Client: My target is a DUF4254 domain-containing protein from Nocardia: MLRSARALAELHTRRAQVADPILIAEIDCRRGELIDDINEWVERELPGYRTGVALRTDVLGPMVDRMAGSWVAANRAIDRDGARSDTTHKHWYHLAELVDGYTDLVSGVATPPAR

The starting minibinder has 71 residues: MKEKYEELLEKYLELREKKQPIEIFEFLKDLFKEYKESGSEEKSELIKIFRQIPFEEFIESLFSVIIKKSQ

The two are predicted to dock like this:
Amino acid sequence: MLRSARALAELHTRRAQVADPILIAEIDCRRGELIDDINEWVERELPGYRTGVALRTDVLGPMVDRMAGSWVAANRAIDRDGARSDTTHKHWYHLAELVDGYTDLVSGVATPPAR
Amino acid sequence: MKEKYEELLEKYLELREKKQPIEIFEFLKDLFKEYKESGSEEKSELIKIFRQIPFEEFIESLFSVIIKKSQ
């Protein structure tokens, strides 16, 4: 699981550096495989979580992918524009919103038993 | 202003040294919430702390919470 998340961050780093659509498609295909690996890990190792909603087992992988991409973008923005730029502040704000979404997901507050 | 952020960094390093990922998550969650509510100068200072967080530790802290909730 941690290896899959690290690999996602590495893929997002590479994706930011390439323009060839064939290479981008290969990167995105590999991201999809890692997302599936994370979702399968959740189904296998976190049985208490799957009793809530089936969509929860399909949600964590994509959320980790978004967090990895946002982390890479936020740090790249510091390297390119510095810590004081509005662009950098926006990237870190986006990551902060993803952390809120994750907090809501694991607390069950954002996914009430509406089903 | 700098004293506040130096204290926050010192707290993070303390939690990191004790290897307490649940507490690290709670600290980071609160720090990111403060970031969203902060003005430009405060955001710039908080980013200096965020920059020192390794990605693996960030992810490990997130997963520690969900693992605990599943048990």
């Amino acid at each position: 699981m941690l290896r899959s998340a690290r690999a996602l961050a590495e893929l997002h780093t590479r994706r930011a550096q390439v323009a060839d659509p064939i290479l981008i498609a290969e990167i995105d295909c590999r991201r999809g495989e890692l997302i599936d690996d994370i979702n399968e890990w959740v189904e296998r190792e976190l049985p208490g979580y799957r009793t809530g909603v089936a969509l929860r087992t399909d949600v964590l992988g994509p959320m980790v992918d978004r967090m990895a991409g946002s982390w890479v973008a936020a740090n790249r923005a510091i390297d390119r524009d510095g810590a004081r730029s509005d662009t950098t502040h926006k990237h870190w704000y986006h990551l902060a919103e993803l952390v809120d979404g994750y907090t809501d997901l694991v607390s069950g507050v954002a996914t009430p038993p509406a089903r | 202003m700098k004293e506040k952020y130096e204290e926050l960094l010192e707290k993070y390093l303390e939690l990191r040294e004790k290897k307490q990922p649940i507490e690290i998550f709670e600290f980071l969650k609160d720090l990111f919430k403060e970031y969203k509510e902060s003005g430009s100068e405060e955001k710039s200072e908080l980013i200096k702390i965020f920059r020192q967080i390794p990605f693996e530790e960030f992810i490990e802290s997130l997963f520690s919470v969900i693992i605990k909730k599943s048990q």

Where does it sit?

Consultant: Its helices 2 and 3 gather around the target's Trp92, while helix 4 follows a hydrophobic surface from the target's Trp71 toward Leu46. All structures and binding effects here are computed, not measured.

Client: Take F32P/K43E/I67D. Binder Phe32 contacts target Trp92, Leu95, Ala96 and Val99, while Lys43 meets target His89 and Ile67 target Trp41.

Consultant: This design is predicted to destabilize the complex greatly. Pro32 holds no lasting contact, and both acids only graze the target. Proline probably removes an aromatic anchor and disturbs helix 2, though its effect isn't isolated.

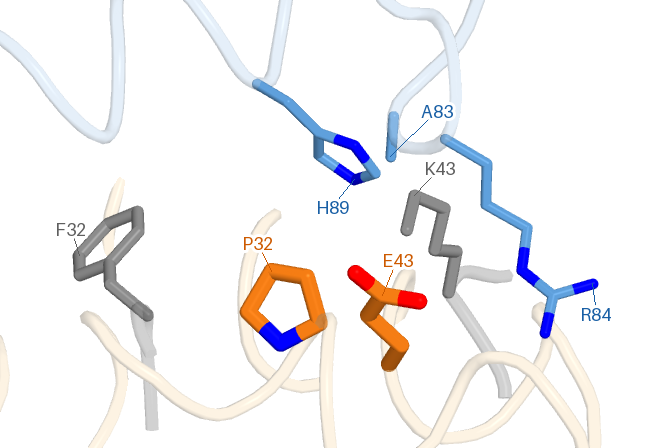
F32P/K43E near target Ala83, Arg84 and His89, with the old binder overlaid on the new pose, old side chains gray, new ones orange and target residues blue. Dashes in these pictures mark polar contacts in a single prediction; the description keeps to bonds found in a majority of the models.

Client: What about S44V/F50L/I53V? Ser44 hydrogen-bonds to target His89 and the Ala83 backbone, and touches Arg84. Phe50 meets target Trp92, and Ile53, in a loop, target Trp71.

Consultant: Together they are predicted to stabilize the complex, and all three enter the baseline. Val44 gives up those hydrogen bonds and rests against target Ala83 and Arg84, while Leu50 and Val53 keep their tryptophan partners. Compact hydrophobic groups may fit better here.

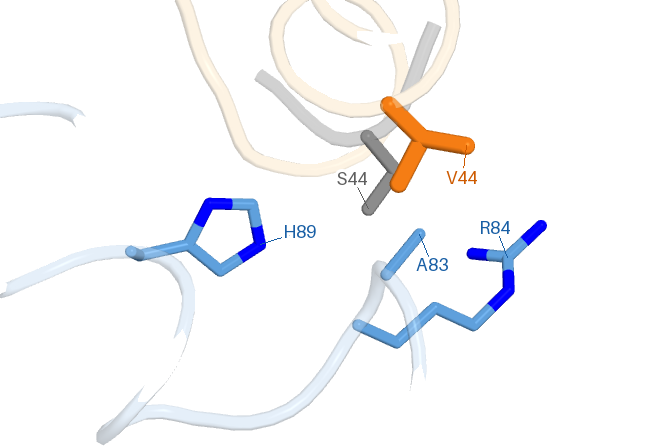
S44V beside target Ala83, Arg84 and His89.

Client: And L50W/V53I, where Leu50 and Val53 touch those target tryptophans?

Consultant: The pair is predicted to destabilize the complex. Trp50 reaches target Trp71, Ala74, Asn75, Ile78 and Leu95 as well as Trp92, but Ile53 hardly meets Trp71. The extra bulk may crowd the site.

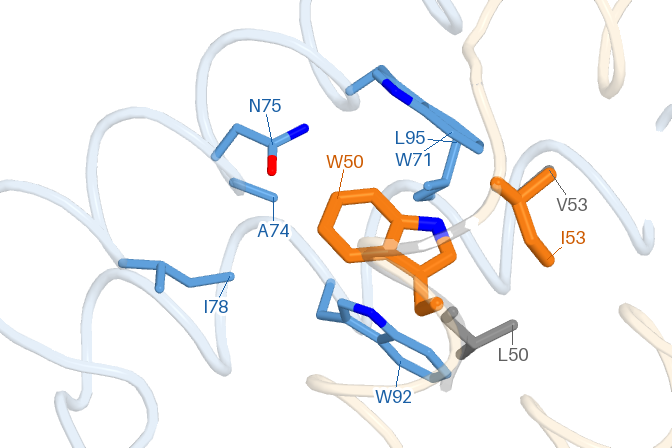
L50W/V53I among target Trp71, Ile78 and Trp92.

Client: Consider F55Y/F58M/V65N in helix 4. Phe55 lies against target Ala5, Ala9, Ala68 and Trp71; Phe58 against target Met67, Trp71 and Val99; Val65 against target Val106.

Consultant: Destabilization is predicted. Tyr55 adds hydrogen bonds to the target backbone at Val64 and Ala68, but Met58 retains only Trp71 and Asn65 merely brushes Val106. The new bonds may not repay the lost hydrophobic packing.

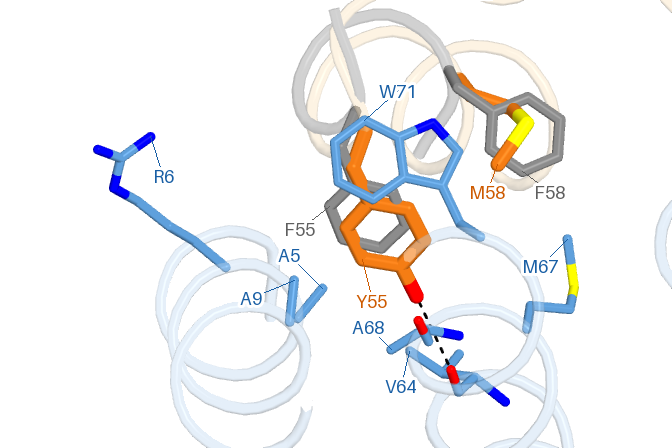
F55Y/F58M with target Val64, Met67, Ala68 and Trp71.

Client: How does K29S/F55N/I66P fare? Lys29 touches target Thr103, Phe55 that alanine-rich patch, and Ile66 target Tyr49, Leu60 and Val106.

Consultant: It is predicted to destabilize the complex. Asn55 keeps only target Ala9 and Trp71, while Ser29 and Pro66 make glancing contacts. A polar group in a greasy patch and a proline within a helix are both plausible costs.

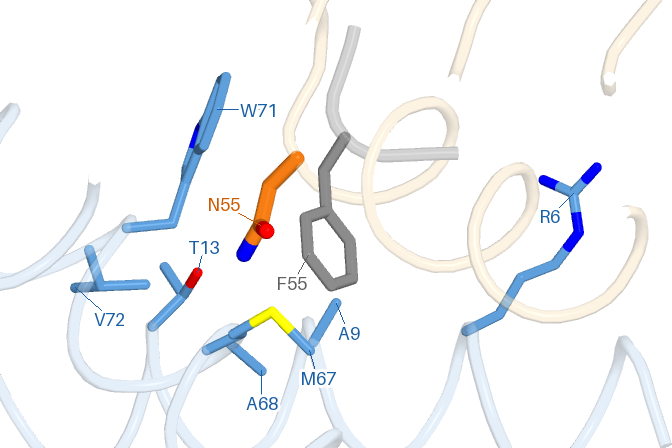
F55N near target Ala9, Ala68 and Trp71.

Client: And K36P/E41F/I66E? Lys36 contacts target Tyr93 and Ala96 and forms a salt bridge with Asp100. Glu41 pairs with target Arg84, and Ile66 covers the target's Leu60 patch.

Consultant: The prediction is a large destabilization. The binder shifts, Pro36 and Phe41 find no steady partners, and Glu66 lies against target Tyr102 and Val106. Lost salt bridges, helix strain and charge on a nonpolar surface could all contribute.

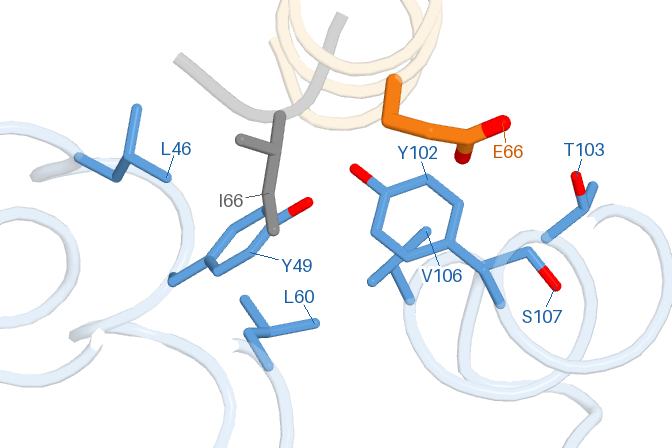
I66E near target Leu60, Tyr102 and Val106.

Client: What of K36L/R51Y/V53S? Lys36 pairs with target Asp100, Arg51 pairs with target Asp79 and touches Ile78, and Val53 meets target Trp71.

Consultant: These are predicted to destabilize the complex severely. Tyr51 contacts target Trp71, Asn75, Ile78 and Trp92 and hydrogen-bonds to the Trp71 backbone, but Leu36 disengages and Ser53 nearly does. The ring apparently cannot offset those losses.

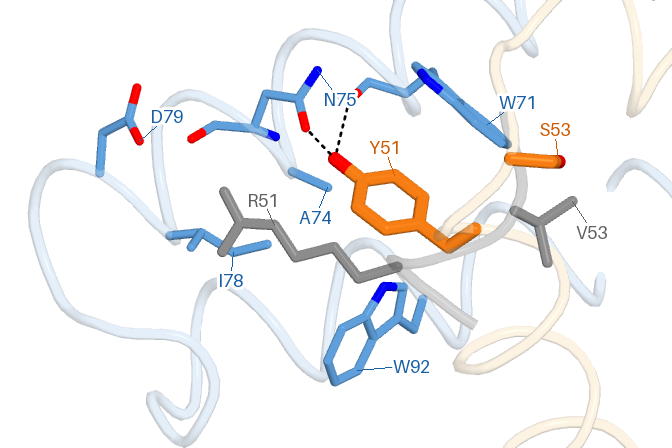
R51Y/V53S with target Trp71, Ile78 and Asp79.

Client: Then F58A/I59Y/I67R? Phe58 touches target Met67, Trp71 and Val99; Ile59 target Leu2 and Ala5; Ile67 target Trp41 and Leu46.

Consultant: Strong destabilization is predicted. Ala58 keeps only Trp71, Arg67 only Trp41, and Tyr59 spreads to target Met1 and Val64. Binder Glu56 also loses its salt bridge to target Arg6. A cavity beside added bulk may unsettle helix 4.

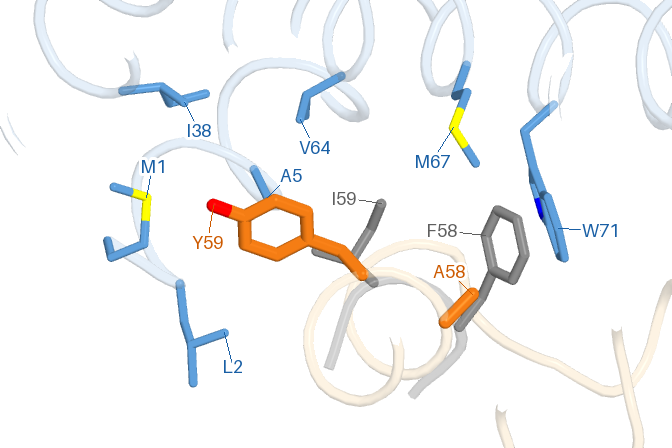
F58A/I59Y near target Met1, Ala5, Val64 and Trp71.

Client: How about F63I/I66F? Phe63 contacts target Met1, Trp41, Leu60 and Val64, and Ile66 target Tyr49, Leu60 and Val106.

Consultant: Predicted stability is about unchanged, so the baseline stays. Ile63 retains only Met1, while Phe66 adds target Val42 and Leu46. Moving the ring one helical turn may balance loss with gain.

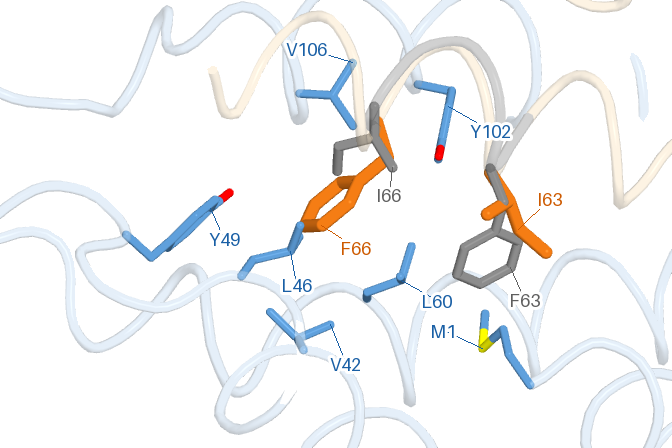
F63I/I66F with target Met1, Val42, Leu46 and Leu60.

Client: And L50A/F55M/E56D? Leu50 meets target Trp92, Phe55 the alanine-rich patch, and Glu56 target Arg6.

Consultant: This design is predicted to destabilize the complex. Ala50 still reaches Trp92 and Asp56 preserves the salt bridge, but Met55 trades target Ala5 and Ala68 for Val72. Thinner packing at binder positions 50 and 55 seems a likely cause.

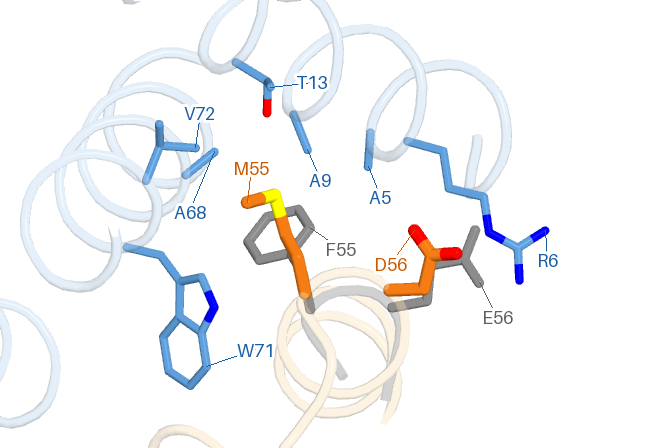
F55M/E56D beside target Arg6, Ala9, Trp71 and Val72.

Client: What does V53I/I59L do? Val53 touches target Trp71, and Ile59 target Leu2 and Ala5.

Consultant: It is predicted to be destabilizing. Ile53 keeps Trp71, but Leu59 loses Leu2, and binder Phe55 leaves Ala5. Side-chain shape may matter as well as hydrophobicity.

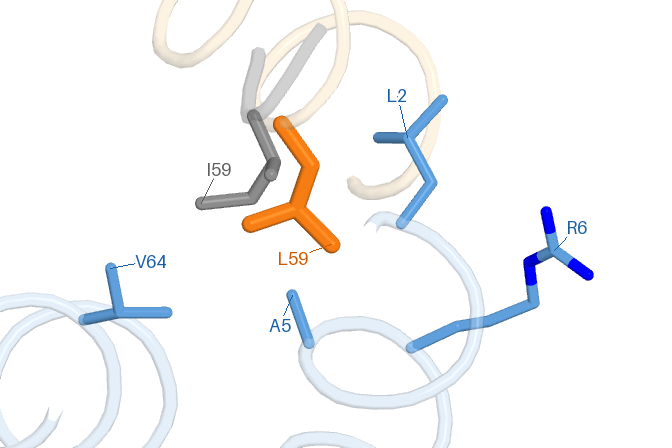
I59L near target Leu2 and Ala5.

Client: Take F32D/F55V/F63W. These phenylalanines sit by target Trp92, Trp71 and Trp41, respectively.

Consultant: The set is predicted to destabilize the complex greatly. No reliable binding arrangement emerges, so contacts cannot explain it. Chemistry suggests that aspartate is costly on a hydrophobic surface, especially with other anchors altered.

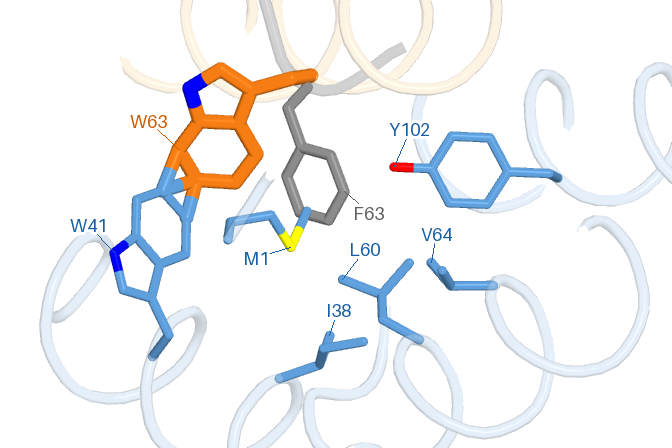
F63W with target Met1, Trp41, Leu60 and Val64.

Client: And I67R/S70L? Ile67 contacts target Trp41 and Leu46, and Ser70 target Leu46 and Tyr49.

Consultant: The pair is predicted to stabilize the complex and joins the baseline. Arg67 touches Leu46, Leu70 keeps serine's partners, and binder Phe63 gains target Val42. Leucine may cover this nonpolar edge better, while arginine could turn its charge toward water. Neither substitution is tested alone.

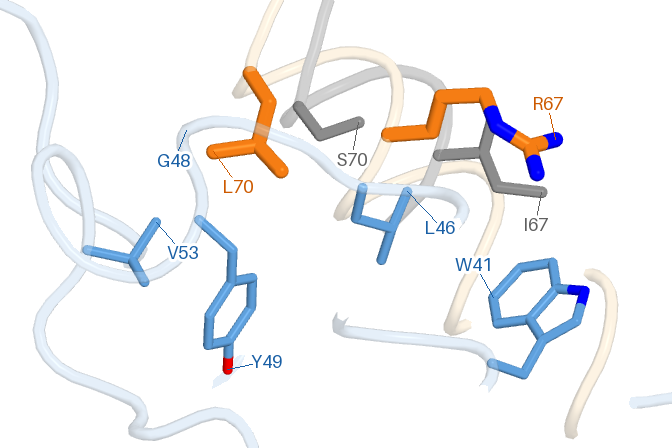
I67R/S70L near target Trp41, Leu46 and Tyr49.

Client: What about F25Y/I59V/V65Y? Phe25 now touches target Thr103 and Val106; Ile59 target Met1, Ala5 and Val64; Val65 target Val106.

Consultant: Predicted stability hardly moves, and none is kept. Tyr25 hydrogen-bonds to Thr103, while Val59 and Tyr65 retain the old partners, suggesting that the packing largely survives.

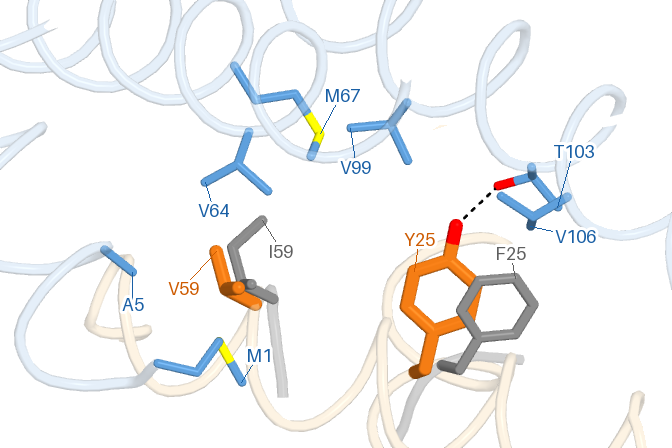
F25Y/I59V with target Met1, Ala5, Val64 and Thr103.

Client: And F32I/K36L/I59S? Phe32 contacts target Trp71, Trp92, Leu95, Ala96 and Val99. Lys36 pairs with target Asp100, and Ile59 sits by target Ala5.

Consultant: They are predicted to destabilize the complex. Ile32 keeps only Trp92, Leu36 meets target His89, Trp92 and Tyr93 with no salt bridge, and Ser59 scarcely engages. Both lost burial and lost charge pairing probably count.

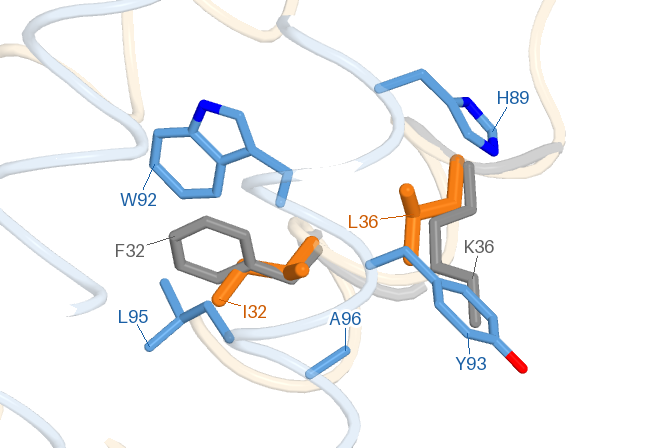
F32I/K36L near target His89, Trp92 and Tyr93, with the old binder overlaid on the new pose.

Client: How does R51K/V65Y compare? Arg51 touches target Ile78 and Trp92 and pairs with Asp79, while Val65 meets target Val106.

Consultant: It is predicted to leave stability about the same, so the baseline stands. Lys51 keeps only Ile78, and Tyr65 adds a hydrogen bond to target Ser107. The changes may cancel, or both may matter little.

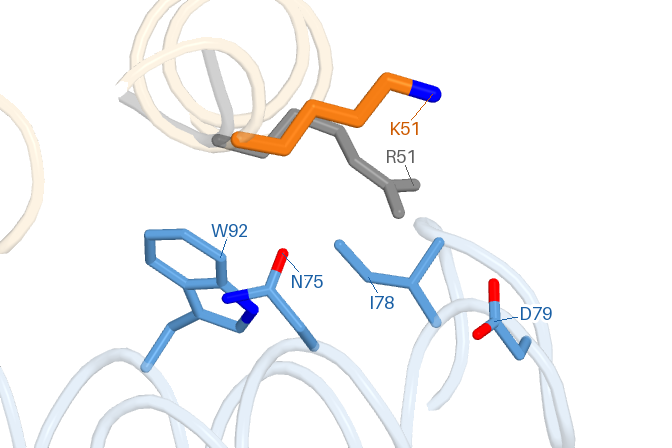
R51K beside target Ile78, Asp79 and Trp92.

Client: Which design comes out best?

Consultant: The predictions favor the one carrying S44V/F50L/I53V/I67R/S70L: MKEKYEELLEKYLELREKKQPIEIFEFLKDLFKEYKESGSEEKVELIKILRQVPFEEFIESLFSVIRKKLQ

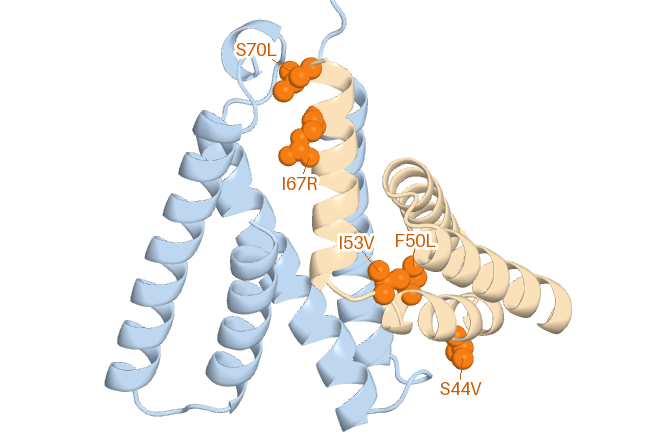
The final complex, with the target pale blue, the binder pale orange and side chains changed from the start as orange spheres.

Client: So what does this target want from a binder?

Consultant: The predictions favor phenylalanines at binder positions 32, 55 and 58, covering the surface around target Trp92 and Trp71, plus an aromatic ring at 63 or perhaps 66. Around them they favor compact hydrophobic binder residues: Val44, Leu50, Val53, Leu70, and isoleucine or valine at 59. At the rim, they favor keeping binder Lys36, Glu41 and Glu56 opposite target Asp100, Arg84 and Arg6. The binder appears to tolerate tyrosine at 25 and 65, lysine at 51 and arginine at 67.

They disfavor prolines in the interface helices, small or polar replacements for the hydrophobic anchors, and extra bulk at 50 or 59, even when it adds contacts. Since every design combines substitutions, these preferences for single positions remain inferences.